Researcher: The target is an (S)-ureidoglycine aminohydrolase cupin domain-containing protein from Mycobacteriales, possibly one domain of it.

Target sequence: MTTSTSTSTAVISDARAIELEDWGPLPEATAEPMATAGKKLWTGDGVLEVGLWKCAPGPSRWVFETNESITVLEGRMTVSEEGGQTYDINAGDSAVFAKGWTGTWDIHETILKVYTVF

Starting minibinder, 74 residues: MSEIEELLELLRQDLSPAEKRDVFYRLAEVAVEEGRSREEVVYYLEEGYRLPPGPAAMQRFLRIIREFDERAAQ

The predicted pose of the binder on its target:
């Protein structure tokens, strides 16, 4: 896990223009491979991290070991909590997945999101 | 050939960095399932951690640690 000082301010300007690094196919994918790319923009102690994440369409299954807040900048997806509700998340929407969240993400159009792991 | 031996053989192929990371994390997962030593599990985790990052890779790393700790506590 990469660590750095948590005292720096980071501003994400023009997020859609930021050059992303290839982060490989998504291991959580449940059907066809789903390419991902991203860039870490800020790291704090432990799991604290803010960055950009891009992911191709497809279904994936998740069990969150951390809290994660997201804001979707591009794309759309449907998320379904195991034993619970289903939500449509579109560009401009934000969501929080608390530690222990279990369910599926069904990406319909390539997602670009700002994420915060805490 | 065991699953660990098969995965180790995959590392000899011309894999991309992300592919290598995923093989190392799978090695760690299988090592936990088979009750292998802490040293072996940590080795695989550290090798994967040196490769391309991401929130999904972080979740997988943390899940492996949690599962290892849970088995050790039983």
């Amino acid at each position: 896990m990469t660590t750095s000082t948590s005292t720096s301010t980071a501003v994400i300007s023009d997020a859609r223009a930021i050059e992303l690094e290839d982060w490989g196919p998504l291991p959580e994918a449940t059907a066809e491979p789903m390419a991902t790319a991203g860039k870490k923009l800020w790291t704090g102690d432990g799991v604290l991290e803010v960055g950009l994440w891009k992911c191709a369409p497809g279904p994936s299954r998740w069990v969150f070991e951390t809290n994660e807040s997201i804001t979707v900048l591009e794309g759309r997806m449907t998320v379904s909590e195991e034993g619970g509700q289903t939500y449509d998340i579109n560009a401009g929407d934000s969501a929080v997945f608390a530690k222990g969240w279990t369910g599926t993400w069904d990406i319909h159009e390539t997602i670009l999101k700002v994420y915060t792991v805490f | 050939m065991s699953e660990i031996e098969e995965l180790l053989e995959l590392l000899r192929q011309d894999l991309s960095p992300a592919e290598k990371r995923d093989v190392f994390y799978r090695l760690a997962e299988v090592a936990v399932e088979e009750g292998r030593s802490r040293e072996e599990v940590v080795y695989y985790l550290e090798e994967g951690y040196r490769l391309p990052p991401g929130p999904a890779a972080m979740q997988r790393f943390l899940r492996i640690i949690r599962e290892f700790d849970e088995r050790a506590a039983q």

What is the site like?

Modeller: It spans target strands and loops, with aromatic W23, W53, W62, F64 and Y115 alongside acidic E49 and E65. The binder meets it mainly through helix 4 and the preceding loop. All structures and outcomes here are computed rather than measured, with each effect judged by comparing predicted interfaces.

Researcher: Trial 1 is R21M, in binder helix 2, where the arginine hydrogen-bonds to the backbone of target W23. What happens?

Modeller: Predicted binding is weaker, so the starting design remains the current lead. The variant cannot be placed reliably. Methionine's side chain cannot donate that hydrogen bond, which probably explains the loss.

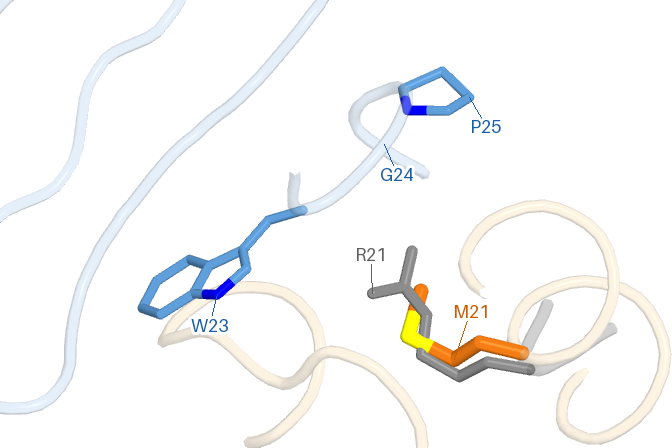
R21M near target W23, G24 and P25, with the old side chain gray, the new one orange and target residues blue. Only one of the repeated predictions is pictured each time, with dashes for its possible hydrogen bonds; only those that persist from model to model count as bonds in the text.

Researcher: Trial 2 combines G54N in the loop with A56G and M58H in helix 4. G54 grazes target W23, A56 rests against target W62, and M58 lies on target V47, E49 and V117.

Modeller: This design is far inferior by the score, and its placement is uncertain. Glycine may loosen the helix, and histidine may suit the valines poorly, but neither effect is isolated.

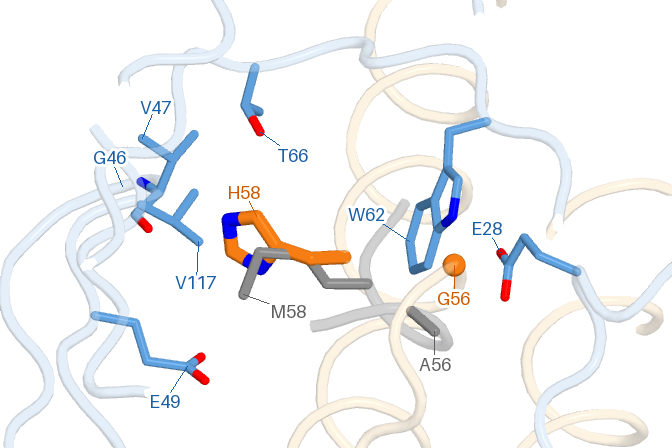
M58H and A56G near target V47, E49, W62 and V117.

Researcher: Trial 3 is A57I, at a helix 4 alanine with no consistent target contact. How does it fare?

Modeller: Predicted binding is stronger, and this becomes the current lead. Isoleucine reaches target P27, while binder R21 and Q59 gain hydrogen bonds to the backbones of target P25 and T66, respectively. The added nonpolar contact may help seat the helix.

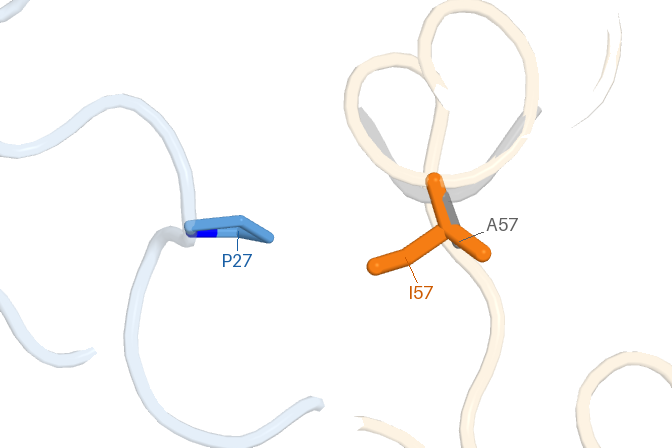
A57I beside target P27.

Researcher: Trial 4 makes R21M, P52L and Q59H. R21 bonds to the target backbone at W23 and P25, and loop residue P52 touches target W23. In helix 4, Q59 contacts target F64 and hydrogen-bonds to target E65 and T66.

Modeller: Predicted binding is much weaker, with no dependable arrangement of the complex. R21M was already unfavorable alone, and disturbing the glutamine's hydrogen bonds may add to the cost.

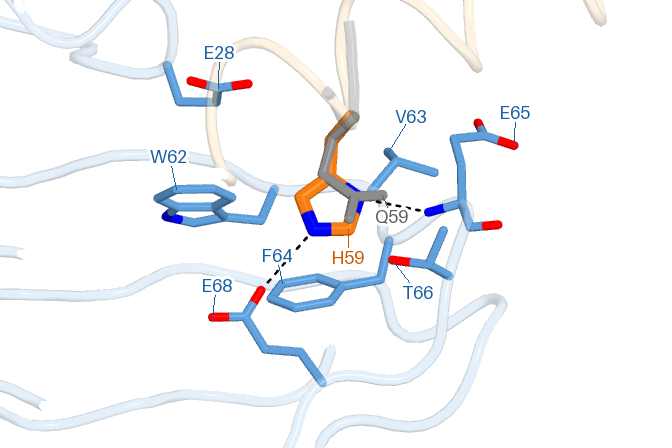
Q59H near target F64, E65 and T66.

Researcher: Trial 5 puts E6R in helix 1, and F68A and R71A in helix 4. None of the old residues consistently touches the target.

Modeller: By the score it is far inferior, and no clear binding position emerges. Interface contacts don't explain this. Removing the phenylalanine might destabilize the binder's own fold.

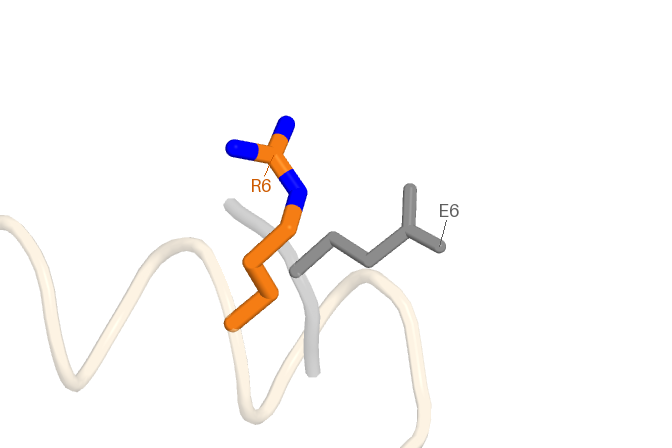
E6R, with no target residue near enough to be drawn.

Researcher: Trial 6 is A56V alone, changing the alanine against target W62. What follows?

Modeller: Much weaker predicted binding, and no trustworthy placement. Valine branches right beside the backbone, so it may fit poorly near the start of this helix or crowd the tryptophan.

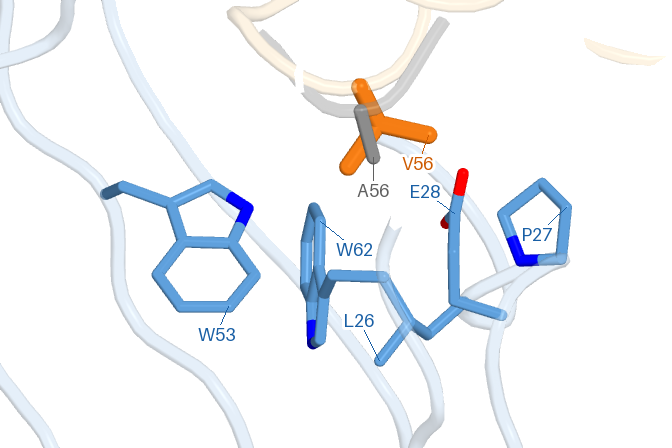
A56V near target L26, P27, W53 and W62.

Researcher: Trial 7 pairs A56G, at that same alanine, with R60Q, at a helix 4 arginine that brushes target P27.

Modeller: The pair is far inferior by the score, leaving the binder's position unresolved. Glycine removes the methyl group facing target W62 and adds flexibility, a plausible cause, although R60Q could contribute.

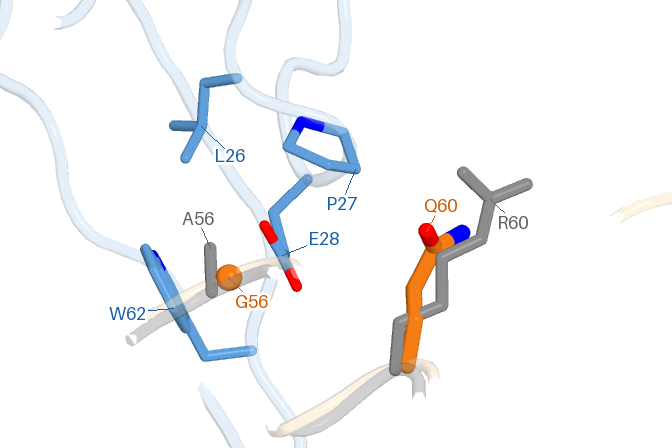
A56G and R60Q near target P27 and W62.

Researcher: Trial 8 combines M58H and L62F in helix 4. M58 covers target V47, E49 and V117, and L62 leans on target E65.

Modeller: Predicted binding is far weaker, and the new contacts cannot be read reliably. Both changes introduce rigid rings, which may fit this surface less well than aliphatic chains.

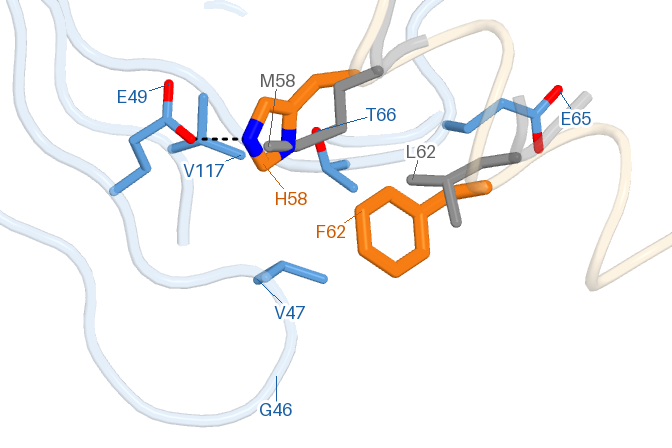
M58H and L62F near target V47, E49, E65 and V117.

Researcher: Trial 9 makes P52A and R60K. The loop proline lies against target W23, and the arginine only skims target P27.

Modeller: Predicted binding is much stronger, so both join A57I in the current lead. A52 still touches target W23, and K60 settles against target P27. Binder A18 now meets target W23, and binder Y49 hydrogen-bonds to target E49. Meanwhile, binder R21 loses its bond to target P25, and binder I57 and R63 ease away from target P27 and E65. The binder may be seating itself more favorably, but neither change can take sole credit.

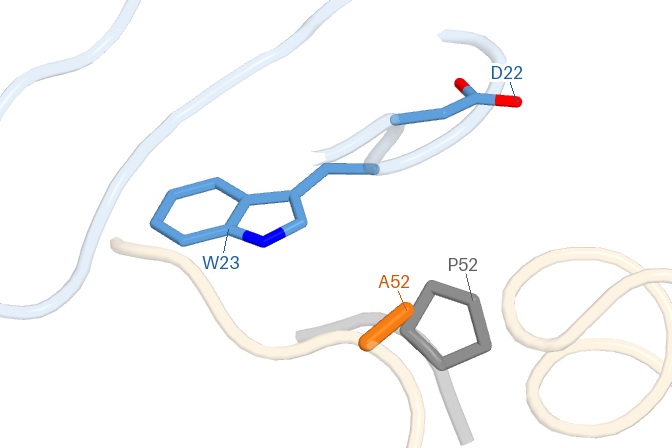
P52A beside target D22 and W23.

Researcher: Trial 10 is M58N, replacing the methionine on target V47, E49 and V117. What is the result?

Modeller: It is inferior to the current lead by the score. Asparagine only grazes target T66 and V117, and binder Q59 loses its bond to the target T66 backbone. A short polar side chain probably cannot cover the valines as methionine does.

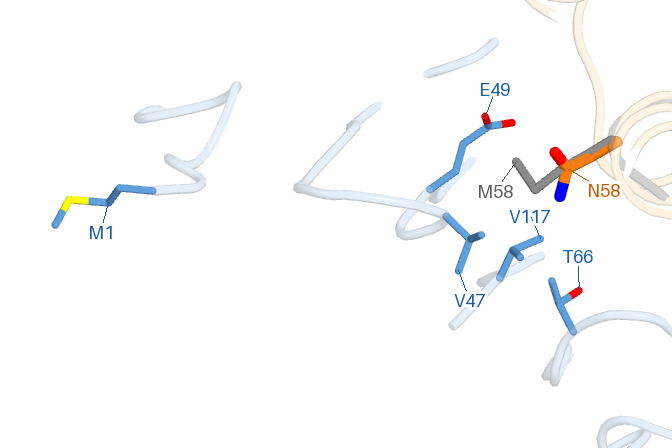
M58N near target V47, E49, T66 and V117.

Researcher: Trial 11 brings P55T, R63I and R66Y to helix 4. P55 sits among target W23, W53 and Y115, R63 brushes target E28 and E65, and R66 forms a salt bridge with that E65.

Modeller: Together they give much weaker predicted binding. T55 hydrogen-bonds to target E68 but leaves target W23, I63 makes only glancing contacts, and Y66 has no lasting partner. Binder Q59 also loses its bond to the target T66 backbone. The new hydrogen bond apparently cannot offset these losses, including the salt bridge.

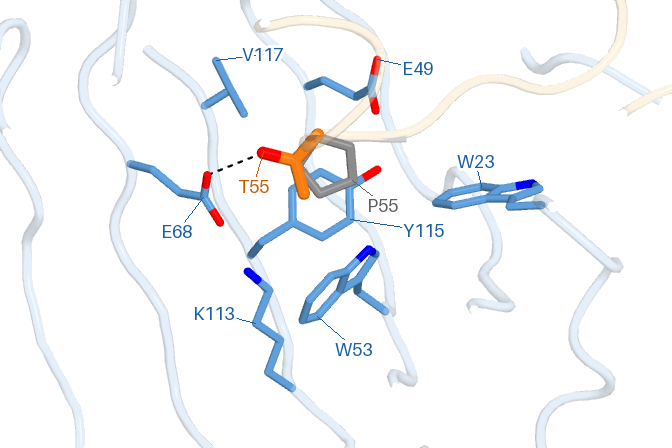
P55T near target W23, W53, E68 and Y115.

Researcher: Trial 12 makes A56P, I57A and R66K. A56 touches target W62, I57 now only skims target P27, and R66 pairs with target E65.

Modeller: This design is superior by the score and becomes the current lead, undoing A57I. P56 nestles against target L26, P27, W53 and W62, A57 has no regular contact, and K66 keeps the salt bridge. Binder P55 shifts from target W23 and W53 to E68 and V117, binder Y49 presses against target E49, and binder Q59 loses its bond to the target T66 backbone. Proline often suits a helix's first turn, and its compact ring may fit where branched valine did not, though its effect isn't isolated.

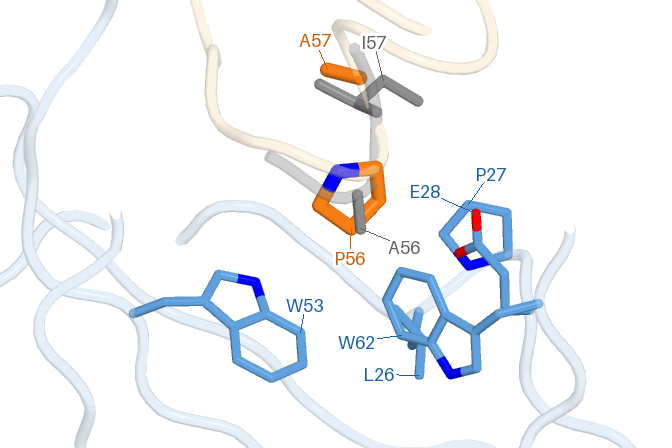
A56P and I57A near target L26, P27, W53 and W62.

Researcher: Trial 13 combines P56H, Q59M and F61T in helix 4. P56 occupies that patch, Q59 contacts target F64 and bonds to the target E65 backbone, and F61 grazes target M1.

Modeller: Predicted binding is far weaker. H56 still touches both tryptophans and hydrogen-bonds to target W53, but loses target P27. M59 retains packing without the backbone bond, and T61 makes no stable contact. Losing both the proline's fit and the glutamine's bond is a likely explanation.

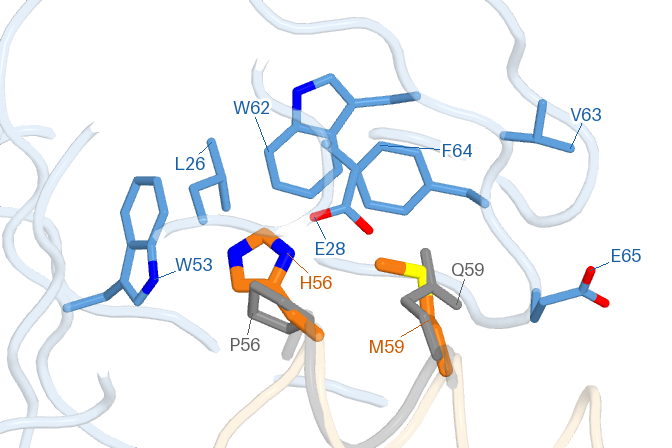
P56H and Q59M near target W53, W62, F64 and E65.

Researcher: Trial 14 is A18T, P53M and Q59I. A18 in helix 2 touches target W23, P53 in the loop touches target W23 and K40, and Q59 holds the target E65 backbone.

Modeller: The result is far inferior by the score, with no convincing placement. Isoleucine cannot supply the glutamine's hydrogen bond, and the other changes may crowd target W23.

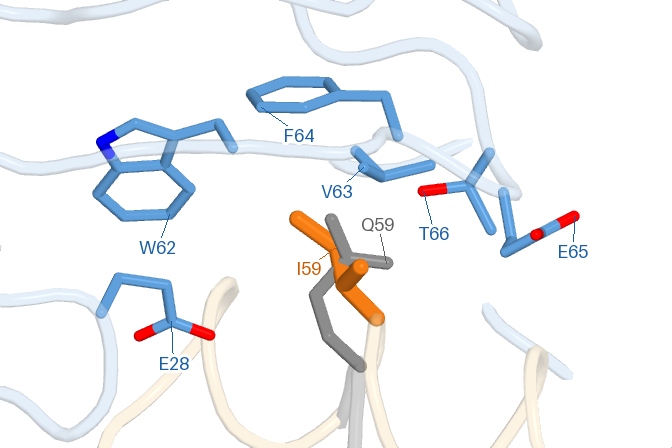
Q59I near target F64, E65 and T66.

Researcher: Trial 15 is F61M, at the phenylalanine lightly touching target M1. What does that do?

Modeller: Predicted binding is essentially unchanged, and the current lead keeps F61. The new methionine has no persistent target contact, suggesting that the light touch contributes little.

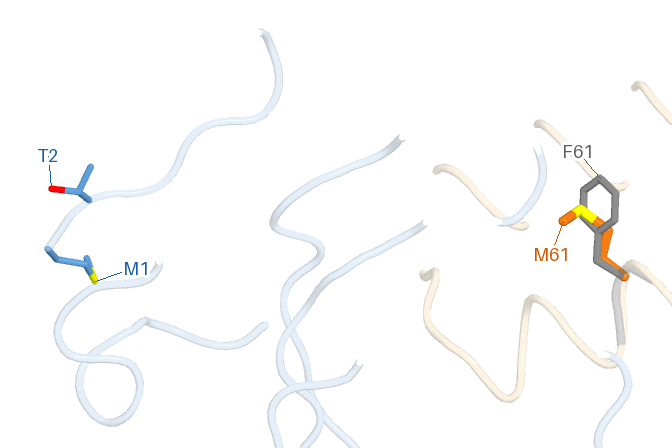
F61M near target M1 and T2.

Researcher: Trial 16 makes E46Y, P56E and M58Q. E46 in helix 3 hydrogen-bonds to the backbone of target M1 and T2. P56 meets target L26, P27, W53 and W62, while M58 meets target V47, E49 and V117.

Modeller: It is far inferior by the score, and the binder sits differently. Y46 contacts target P27 and hydrogen-bonds to target E28, E56 has no firm contact, and Q58 merely brushes target P25, L26 and P27. Putting polar groups at two nonpolar contact points probably disfavors the earlier arrangement.

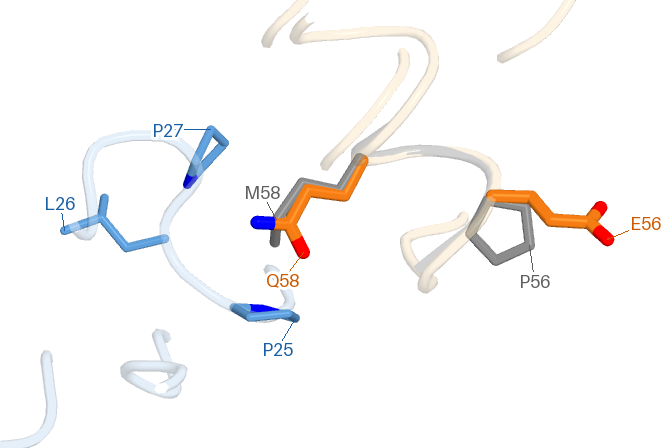
M58Q and P56E near target P25, L26 and P27, with the old binder laid onto the new pose.

Researcher: Trial 17 pairs Y49Q with R63F. Y49 in helix 3 touches and hydrogen-bonds to target E49. In the current lead, R63 bonds to the target V63 backbone and forms a salt bridge with target E65.

Modeller: Predicted binding is much weaker. Q49 loses hold of the target, and F63 only skims target E65. Binder Q59 gains a bond to target T66, but binder A18 leaves target W23. The missing polar contacts probably outweigh that gain.

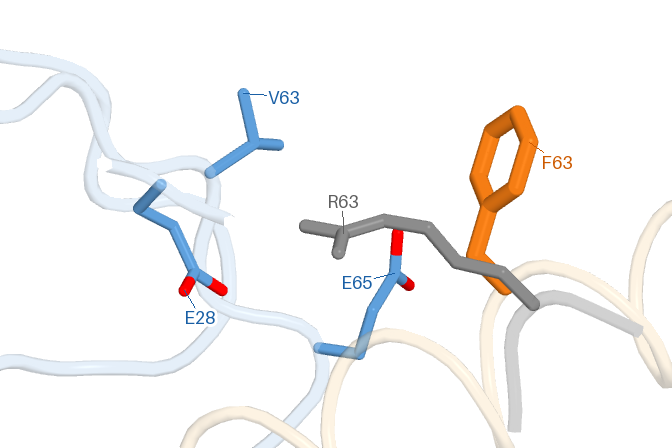
R63F near target E28, V63 and E65.

Researcher: Which design is best overall?

Modeller: The one from trial 12, with far stronger predicted binding than the start and a confidently modelled interface. It carries P52A, A56P, R60K and R66K.

Final sequence: MSEIEELLELLRQDLSPAEKRDVFYRLAEVAVEEGRSREEVVYYLEEGYRLAPGPPAMQKFLRIIKEFDERAAQ

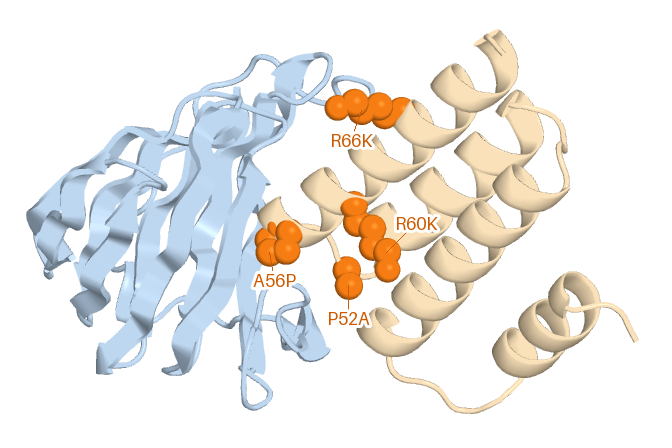
The whole final complex, with the target pale blue, the binder pale orange and side chains that differ from the start as orange spheres.

Researcher: What does this target want from a binder?

Modeller: The predictions favor compact nonpolar residues against its aromatic surface: binder A18, A52 and P53 around target W23, binder P55 on target Y115, and binder P56 against target W53 and W62. Aliphatic binder M58 and L62 cover the area around target V47.

They also favor hydrogen bonds from binder R21, E46 and Q59 to the target backbone and from binder Y49 to target E49, plus positive side chains at binder positions 63 and 66 beside target E65.

In the binder, single changes argue against methionine at 21, valine at 56 and asparagine at 58. Less directly, combined changes suggest avoiding glycine or polar residues at 56, histidine or glutamine at 58, replacement of Y49 or Q59, and loss of the positive charges facing target E65.